How can a nanobody grip a surface where oily side chains lie among charged ones? The target, a DUF465 domain-containing protein from Sphingomonadales, offers helices and adjoining loops that mix leucines with acids and bases. Covering the oily parts can pay, but burying an unpartnered charge is costly. All structures and binding effects here are predicted by computer, not measured in a laboratory.

Target sequence: MSEHGQDLHSLFPQATDRLHDLKLNDAHFRTLADRYHALLGEITPIEDGTAPASDERLEDLKKQRLALLDQIGTLIAAEPA

Starting nanobody: QVQLQESGGGLVQPGGSLRLSCAASGSIDNLLMIGWYRQVPGKERELVATIVGRVYELFADSARGRFTISRGNAKNTVYLQMNNLKPEDTAVYYCWSFEDTPRGIQTWGQGTQVTVSS

Computed backbone of the complex, before any changes:
């Protein structure tokens, strides 16, 4: 639908190989990515109006997602040892 | 919905530099992406550089190594520093954002012309 999705591959389109490597070899990345996608799955139905949440709850979820996005971006940019 | 306004375009010689500015009507700290596209007449808009979240920087191959993208201190401005400009960089440059709002709204500025010519 949208030209620009909110999943990790859509947000980091030039990092497909790096994301694959991190998924296979970095447990911390897997934890962050799992949490990111879980938050996206919780936020989307609230924003679409199919799940109830207070404004405060939605804002908190978005802040958590943005923090995870930044941590993931840092891992993507870092050189592997 | 954030509103975006570009400035800083102009005429520059090959090898020169320009710094583009994008002023947002509100804070850019909660945007999923903010950055720059460009358009040559008759072609589609193409990515130049974006910031993903607040830290990760994404560049088109044509820009990598020559351009930098940064946030301003006021948290509502993003800059594109363009160095070693080439005639191929001639285009209208657009600020672009992808908001963390219902349905992921994209927003475009009005554009600023960059012309690289002797």
């Amino acid at each position: 639908m949208s030209e620009h999705g909110q999943d990790l591959h859509s947000l980091f389109p030039q990092a497909t190989d790096r994301l694959h490597d991190l998924k296979l070899n970095d447990a911390h990345f897997r934890t962050l990515a799992d949490r990111y996608h879980a938050l996206l799955g919780e936020i989307t139905p609230i924003e679409d109006g199919t799940a109830p949440a207070s404004d405060e709850r939605l804002e908190d979820l978005k802040k958590q997602r943005l923090a995870l996005l930044d941590q993931i971006g840092t891992l993507i940019a870092a050189e592997p040892a | 919905q954030v509103q975006l306004q570009e400035s800083g375009g102009g005429l520059v010689q090959p090898g020169g530099s320009l710094r583009l500015s994008c002023a947002a009507s509100g804070s850019i700290d909660n945007l999923l992406m903010i950055g720059w596209y460009r358009q040559v007449p008759g072609k589609e808009r193409e990515l130049v550089a974006t910031i993903v979240g607040r830290v990760y920087e994404l560049f088109a191959d044509s820009a990598r190594g020559r351009f930098t993208i940064s946030r301003g201190n006021a948290k509502n401005t993003v800059y594109l520093q363009m160095n070693n400009l080439k005639p191929e960089d001639t285009a209208v440059y657009y600020c672009w954002s992808f908001e963390d709002t219902p349905r992921g709204i994209q927003t475009w500025g009005q554009g600023t012309q960059v012309t690289v010519s002797s």

Numbering is sequential along each chain, not by an antibody scheme. Every edit is to the binder, and each mutant is compared with the parent, the best design so far.

Problem: p.Leu31Ile (CDR1), p.Gly53Arg (CDR2) and p.Trp96Pro (CDR3): keep or toss, binding-wise?

Solution: Toss; predicted binding worsens sharply, with no reliable pose. The parent's Leu31 and Gly53 only graze the target near Leu66, and Trp96 makes no lasting contact. Arginine may crowd the interface, or proline may distort the fold, but the effects cannot be separated.

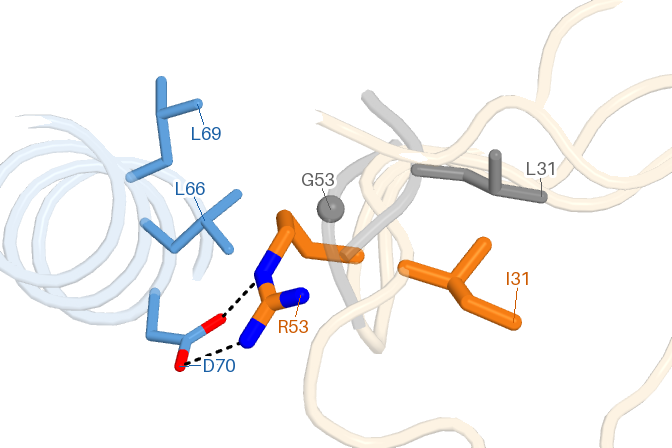
Edits p.Gly53Arg and p.Leu31Ile near target Leu66, Leu69 and Asp70, with old side chains gray, new ones orange and target residues blue. The close-ups each come from a single predicted structure, whose polar contacts are dashed; the text counts only contacts that most of the models share.

Problem: If p.Tyr56Ile in CDR2 were the only difference from the parent, would binding remain the same?

Solution: No, it would be expected to fall steeply. Tyr56 lies against target Phe12, Gly73, Ile76 and Ala77, whereas the mutant has no dependable placement. Glycine and alanine leave a shallow spot on the helix, which a broad ring probably covers better than a short, branched chain.

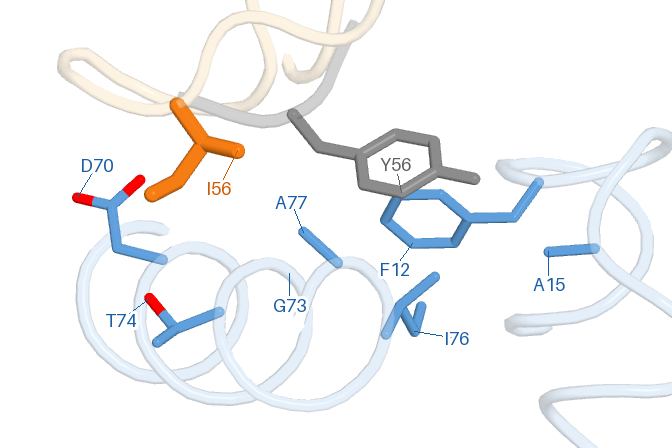
Edit p.Tyr56Ile beside target Phe12, Gly73, Ile76 and Ala77.

Problem: Is binding preserved, improved or reduced following p.Asp100Met in CDR3?

Solution: Reduced, in the prediction. Asp100 forms salt bridges with target Lys62 and Arg65, though it sits near the like-charged Glu47. Methionine merely brushes the target, and binder Phe98 loses target His4 and Gln6. A long, oily chain seems a poor trade in these charged surroundings.

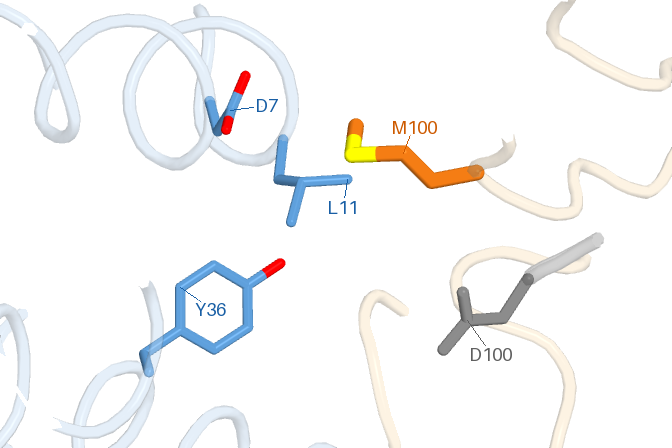
Edit p.Asp100Met with target Asp7, Leu11 and Tyr36, the old binder overlaid on the new pose.

Problem: p.Phe59Thr (CDR2), p.Phe98Gln and p.Gly104Glu (both CDR3): keep or toss?

Solution: Either; computed binding is about the same, so the parent stays. Position 59 hydrogen-bonds to target Gln14 through its backbone, which threonine can also do. Gln98 gives up the ring's contacts with target His4, Gly5, Gln6 and Leu11, while position 104 remains peripheral. Binder Leu32 gains target Leu11, perhaps compensating.

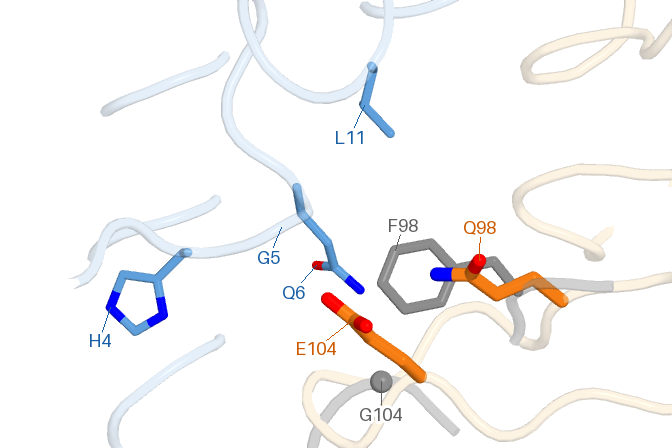
Edits p.Phe98Gln and p.Gly104Glu near target His4, Gly5, Gln6 and Leu11.

Problem: With p.Asp100Gly as the only difference, would binding remain the same?

Solution: No, it is predicted to increase, and this mutant becomes the parent. Glycine forfeits both salt bridges and only skims target Gln6, but binder Leu32 now rests against target Arg65. The clash of charges with target Glu47 also goes. Methionine removes that clash too, so glycine's smallness or flexibility probably matters.

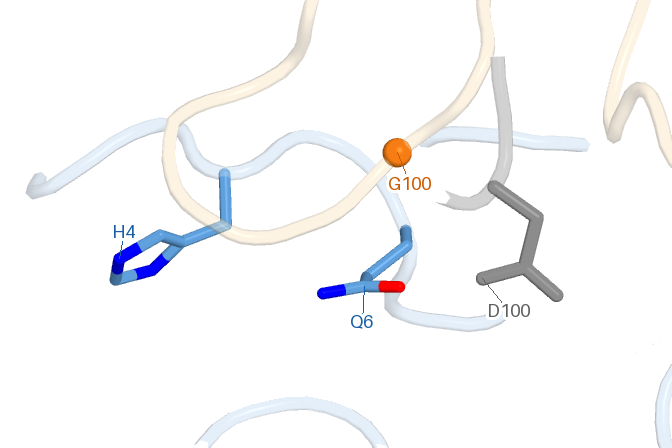
Edit p.Asp100Gly with target His4 and Gln6, the old binder overlaid on the new pose.

Problem: Is binding preserved, improved or reduced following p.Arg54Gly in CDR2?

Solution: Greatly reduced, by prediction. Arg54 leans on target Leu66 and holds target Asp70 by a salt bridge and a backbone hydrogen bond. With glycine, no credible complex emerges. Arginine's greasy stem and positive tip appear well matched to a leucine beside an acid.

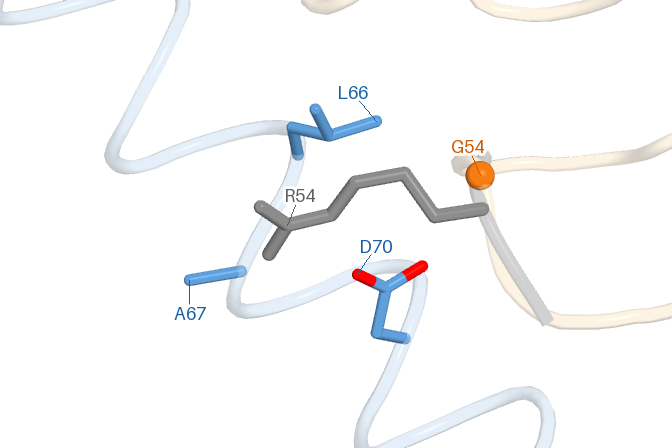
Edit p.Arg54Gly, overlaid on the parent's pose, with target Leu66, Ala67 and Asp70.

Problem: p.Leu32Phe (CDR1), p.Val52Gln and p.Tyr56Thr (both CDR2): keep or toss?

Solution: Toss; modelled binding is far weaker and the pose uncertain. In the parent, Leu32 meets target Gln6 and Arg65, and Val52 meets target Leu11 and Phe12. Glutamine may suit that oily patch badly, but losing the Tyr56 ring could alone explain the result.

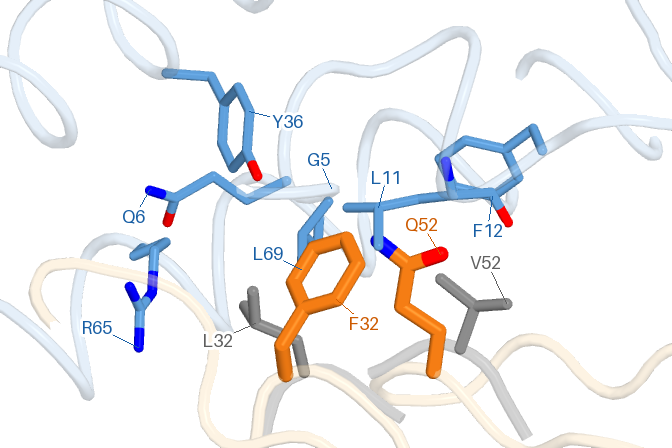
Edits p.Leu32Phe and p.Val52Gln, overlaid on the parent's pose, near target Gln6, Leu11, Phe12 and Arg65.

Problem: If p.Tyr56Asp (CDR2), p.Phe98Ser and p.Thr101Ile (both CDR3) were the only differences, would binding remain the same?

Solution: No, a large drop is predicted, with no trustworthy pose. Aspartate brings charge to Tyr56's nonpolar patch, serine removes the ring beside target Leu11, and isoleucine lacks the hydroxyl that may supply Thr101's hydrogen bond to target Glu47. Any could contribute.

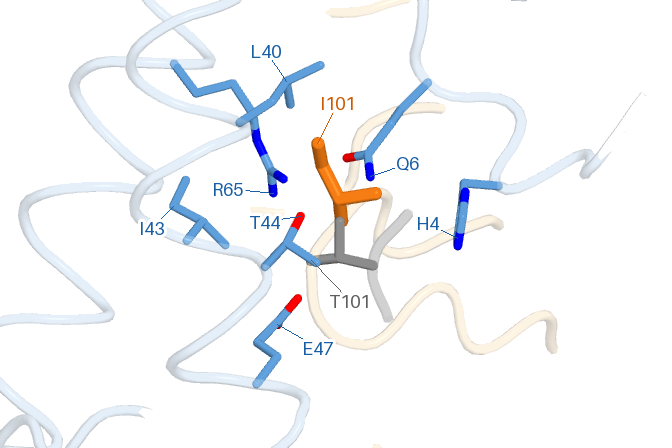
Edit p.Thr101Ile, overlaid on the parent's pose, near target Thr44, Glu47 and Arg65.

Problem: Is binding preserved, improved or reduced following p.Tyr56Arg (CDR2), p.Glu99Gly and p.Pro102Trp (both CDR3)?

Solution: Heavily reduced in the model, which cannot place the binder firmly. The parent's Glu99 scarcely reaches target Arg65, while Pro102 sits against target Glu47. Tryptophan may be too bulky there, though the missing Tyr56 is again a suspect.

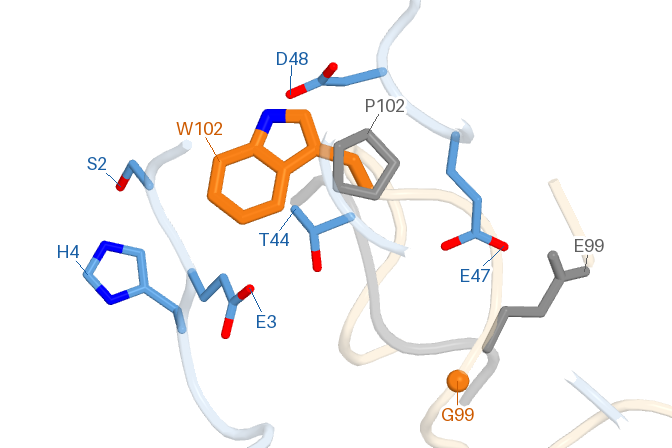
Edits p.Pro102Trp and p.Glu99Gly near target His4, Thr44, Glu47 and Asp48.

Problem: p.Phe98Leu in CDR3: keep or toss?

Solution: Either; predicted binding hardly changes, and the parent is retained. Phenylalanine covers target Gly5, Gln6 and Leu11, whereas leucine settles against target His4. Together with the glutamine mutant, this suggests that the ring is dispensable.

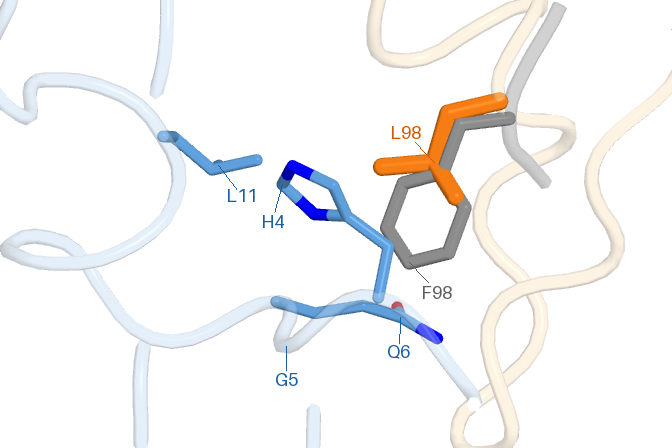
Edit p.Phe98Leu beside target His4, Gly5, Gln6 and Leu11.

Problem: With only p.Asn30Glu (CDR1), p.Gly53Tyr (CDR2) and p.Pro102Arg (CDR3), would binding remain the same?

Solution: No, it is computed to decrease greatly, leaving the pose unresolved. The parent's Asn30 lightly touches the target helix around Lys62, Gly53 skirts target Leu66 and Asp70, and Pro102 meets target Glu47. All three replacements are larger, so crowding is plausible but cannot be pinned on one.

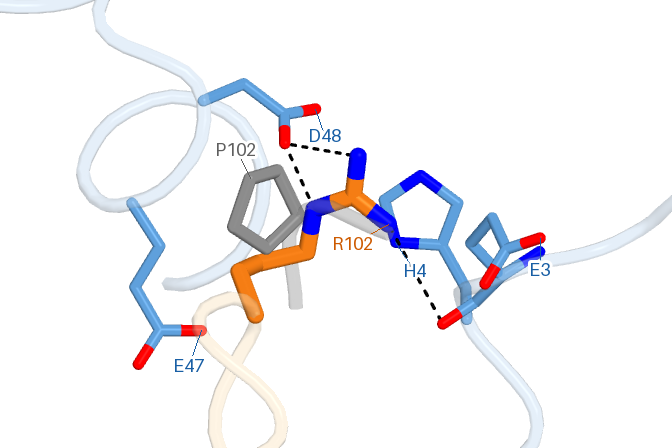
Edit p.Pro102Arg near target Glu3, His4, Glu47 and Asp48.

Problem: Is binding preserved, improved or reduced following p.Leu32Phe, p.Met33Lys (both CDR1) and p.Leu58Glu (CDR2)?

Solution: Improved, according to the prediction, and all three carry forward. Phe32 keeps leucine's contacts with target Gln6 and Arg65 and adds Leu11, Tyr36 and Leu40, apparently filling more of a hydrophobic recess. Lys33 lies on target Leu11 as methionine does, but also hydrogen-bonds to its backbone. Glu58 retains target Pro13 and Gln14. The credit belongs to the set, though Phe32 is evidently tolerated when Val52 and Tyr56 remain.

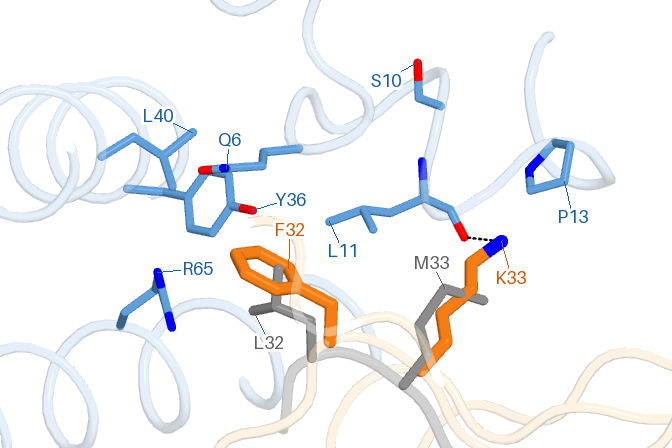
Edits p.Leu32Phe and p.Met33Lys among target Gln6, Leu11, Tyr36, Leu40 and Arg65.

Problem: p.Phe98Arg, p.Gly100Asp and p.Gly104Ser, all in CDR3: keep or toss?

Solution: Toss; predicted binding worsens. Arg98 trades packing on target Gly5 and Leu11 for hydrogen bonds to Gly5 and Ser10. Asp100 bridges to target Arg65, but loses glycine's backbone bond to target Gln6 and sits near the negative Glu47. Ser104 makes only glancing contact. The new polar bonds may not repay the lost packing and the repulsion.

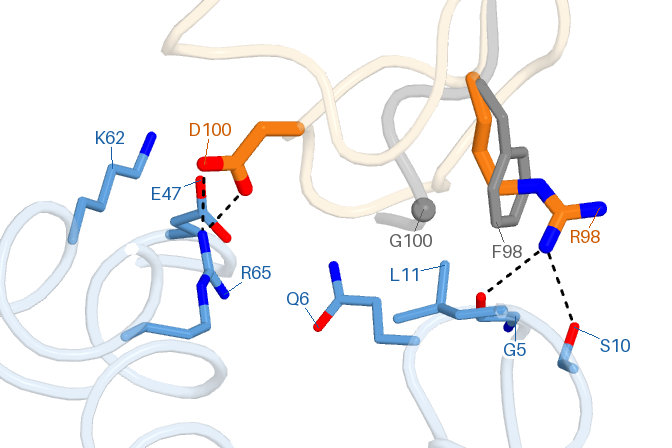
Edits p.Gly100Asp and p.Phe98Arg with target Gly5, Ser10, Glu47 and Arg65, the old binder overlaid on the new pose.

Problem: If p.Leu31Phe (CDR1), p.Gly100Asp and p.Pro102Ala (both CDR3) were the only differences, would binding remain the same?

Solution: No, it would be expected to increase, making this the new parent. Asp100 now forms a salt bridge with target Lys62 and backbone hydrogen bonds to Lys62 and Arg65, without crowding Glu47. Where Pro102 touches target Asp48, Ala102 nestles against target Thr44 and Glu47 and bonds through its backbone to Gln6 and Glu47. Position 31 stays out of steady contact. Alanine has the backbone NH that proline lacks and may reseat the loop to suit aspartate, although no edit is isolated.

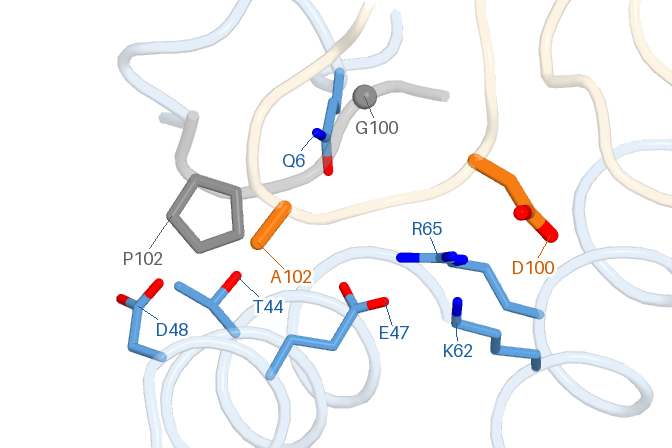
Edits p.Pro102Ala and p.Gly100Asp among target Gln6, Thr44, Glu47, Lys62 and Arg65.

Problem: Is binding preserved, improved or reduced following p.Lys33His (CDR1), p.Asp100Gln and p.Ala102Ile (both CDR3)?

Solution: Much reduced, as modelled. His33 still touches target Leu11 but loses the hydrogen bond. Neutral Gln100 gives up the bonds to target Lys62 and Arg65, and Ile102 keeps only target Thr44. Dismantling several polar links at once probably explains the fall.

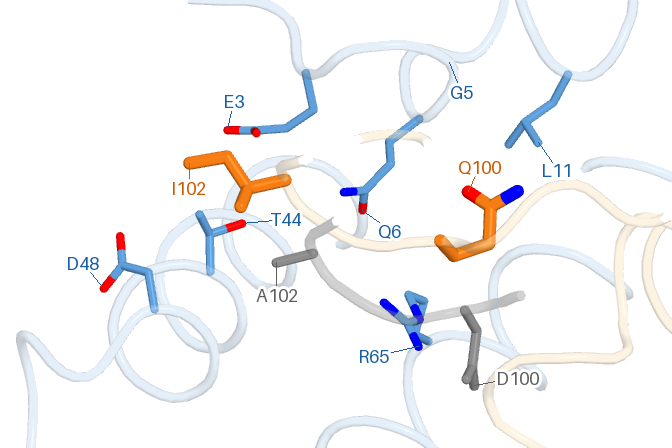
Edits p.Ala102Ile and p.Asp100Gln near target Gln6, Thr44 and Arg65.

Problem: p.Phe32Gly (CDR1), p.Tyr56Gly (CDR2) and p.Gly104Asn (CDR3): keep or toss?

Solution: Toss; predicted binding drops steeply and no convincing pose remains. The glycines strip away Phe32's cover of target Gln6, Leu11 and Arg65 and Tyr56's cover of the patch around target Ile76. Those losses likely outweigh the change at Gly104, which only brushes target Gln6.

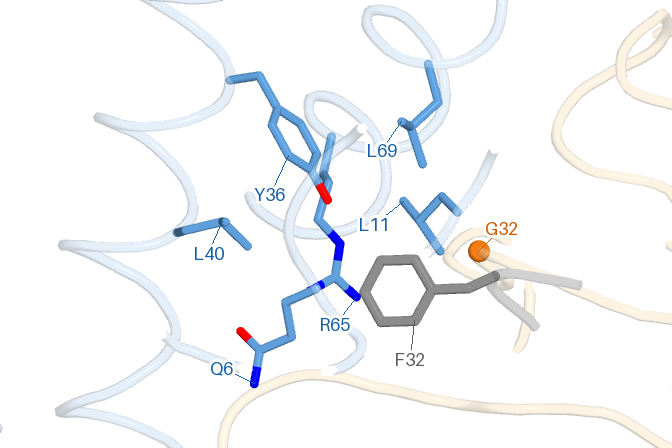
Edit p.Phe32Gly beside target Gln6, Leu11, Tyr36 and Arg65.

The best design overall carries p.Leu31Phe, p.Leu32Phe, p.Met33Lys, p.Leu58Glu and p.Pro102Ala, with Asp100 restored. Its interface is confidently modelled, and it is predicted to bind far better than the start.

Final nanobody: QVQLQESGGGLVQPGGSLRLSCAASGSIDNFFKIGWYRQVPGKERELVATIVGRVYEEFADSARGRFTISRGNAKNTVYLQMNNLKPEDTAVYYCWSFEDTARGIQTWGQGTQVTVSS

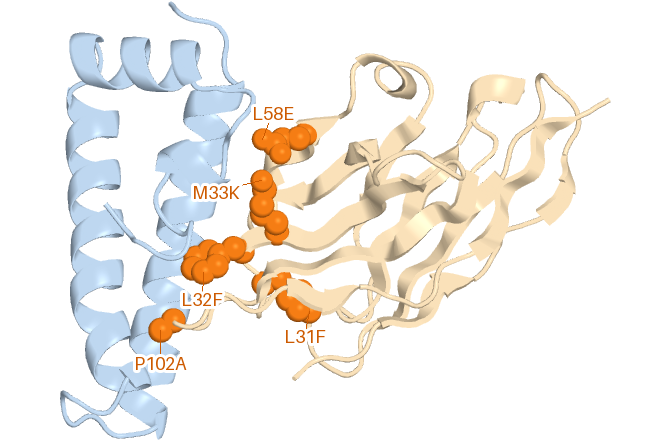
The final complex, with the target pale blue, the binder pale orange and side chains that differ from the start as orange spheres.

What does this target want? The predictions most clearly favor two CDR2 anchors: a broad ring at binder position 56, over target Phe12, Gly73, Ile76 and Ala77, and arginine at 54, against target Leu66 and Asp70. With less certainty, they favor Val52 beside target Phe12, and Phe32 and Lys33 around target Leu11.

In CDR3 they favor aspartate at 100 alongside alanine at 102, reaching target Lys62 while staying clear of Glu47's charge. With proline at 102, glycine at 100 fares better. Position 98 accepts phenylalanine or leucine.

They disfavor removing either anchor or putting methionine at 100. Bulky residues at 53 and 102 are also best avoided, though that evidence comes only from combined edits.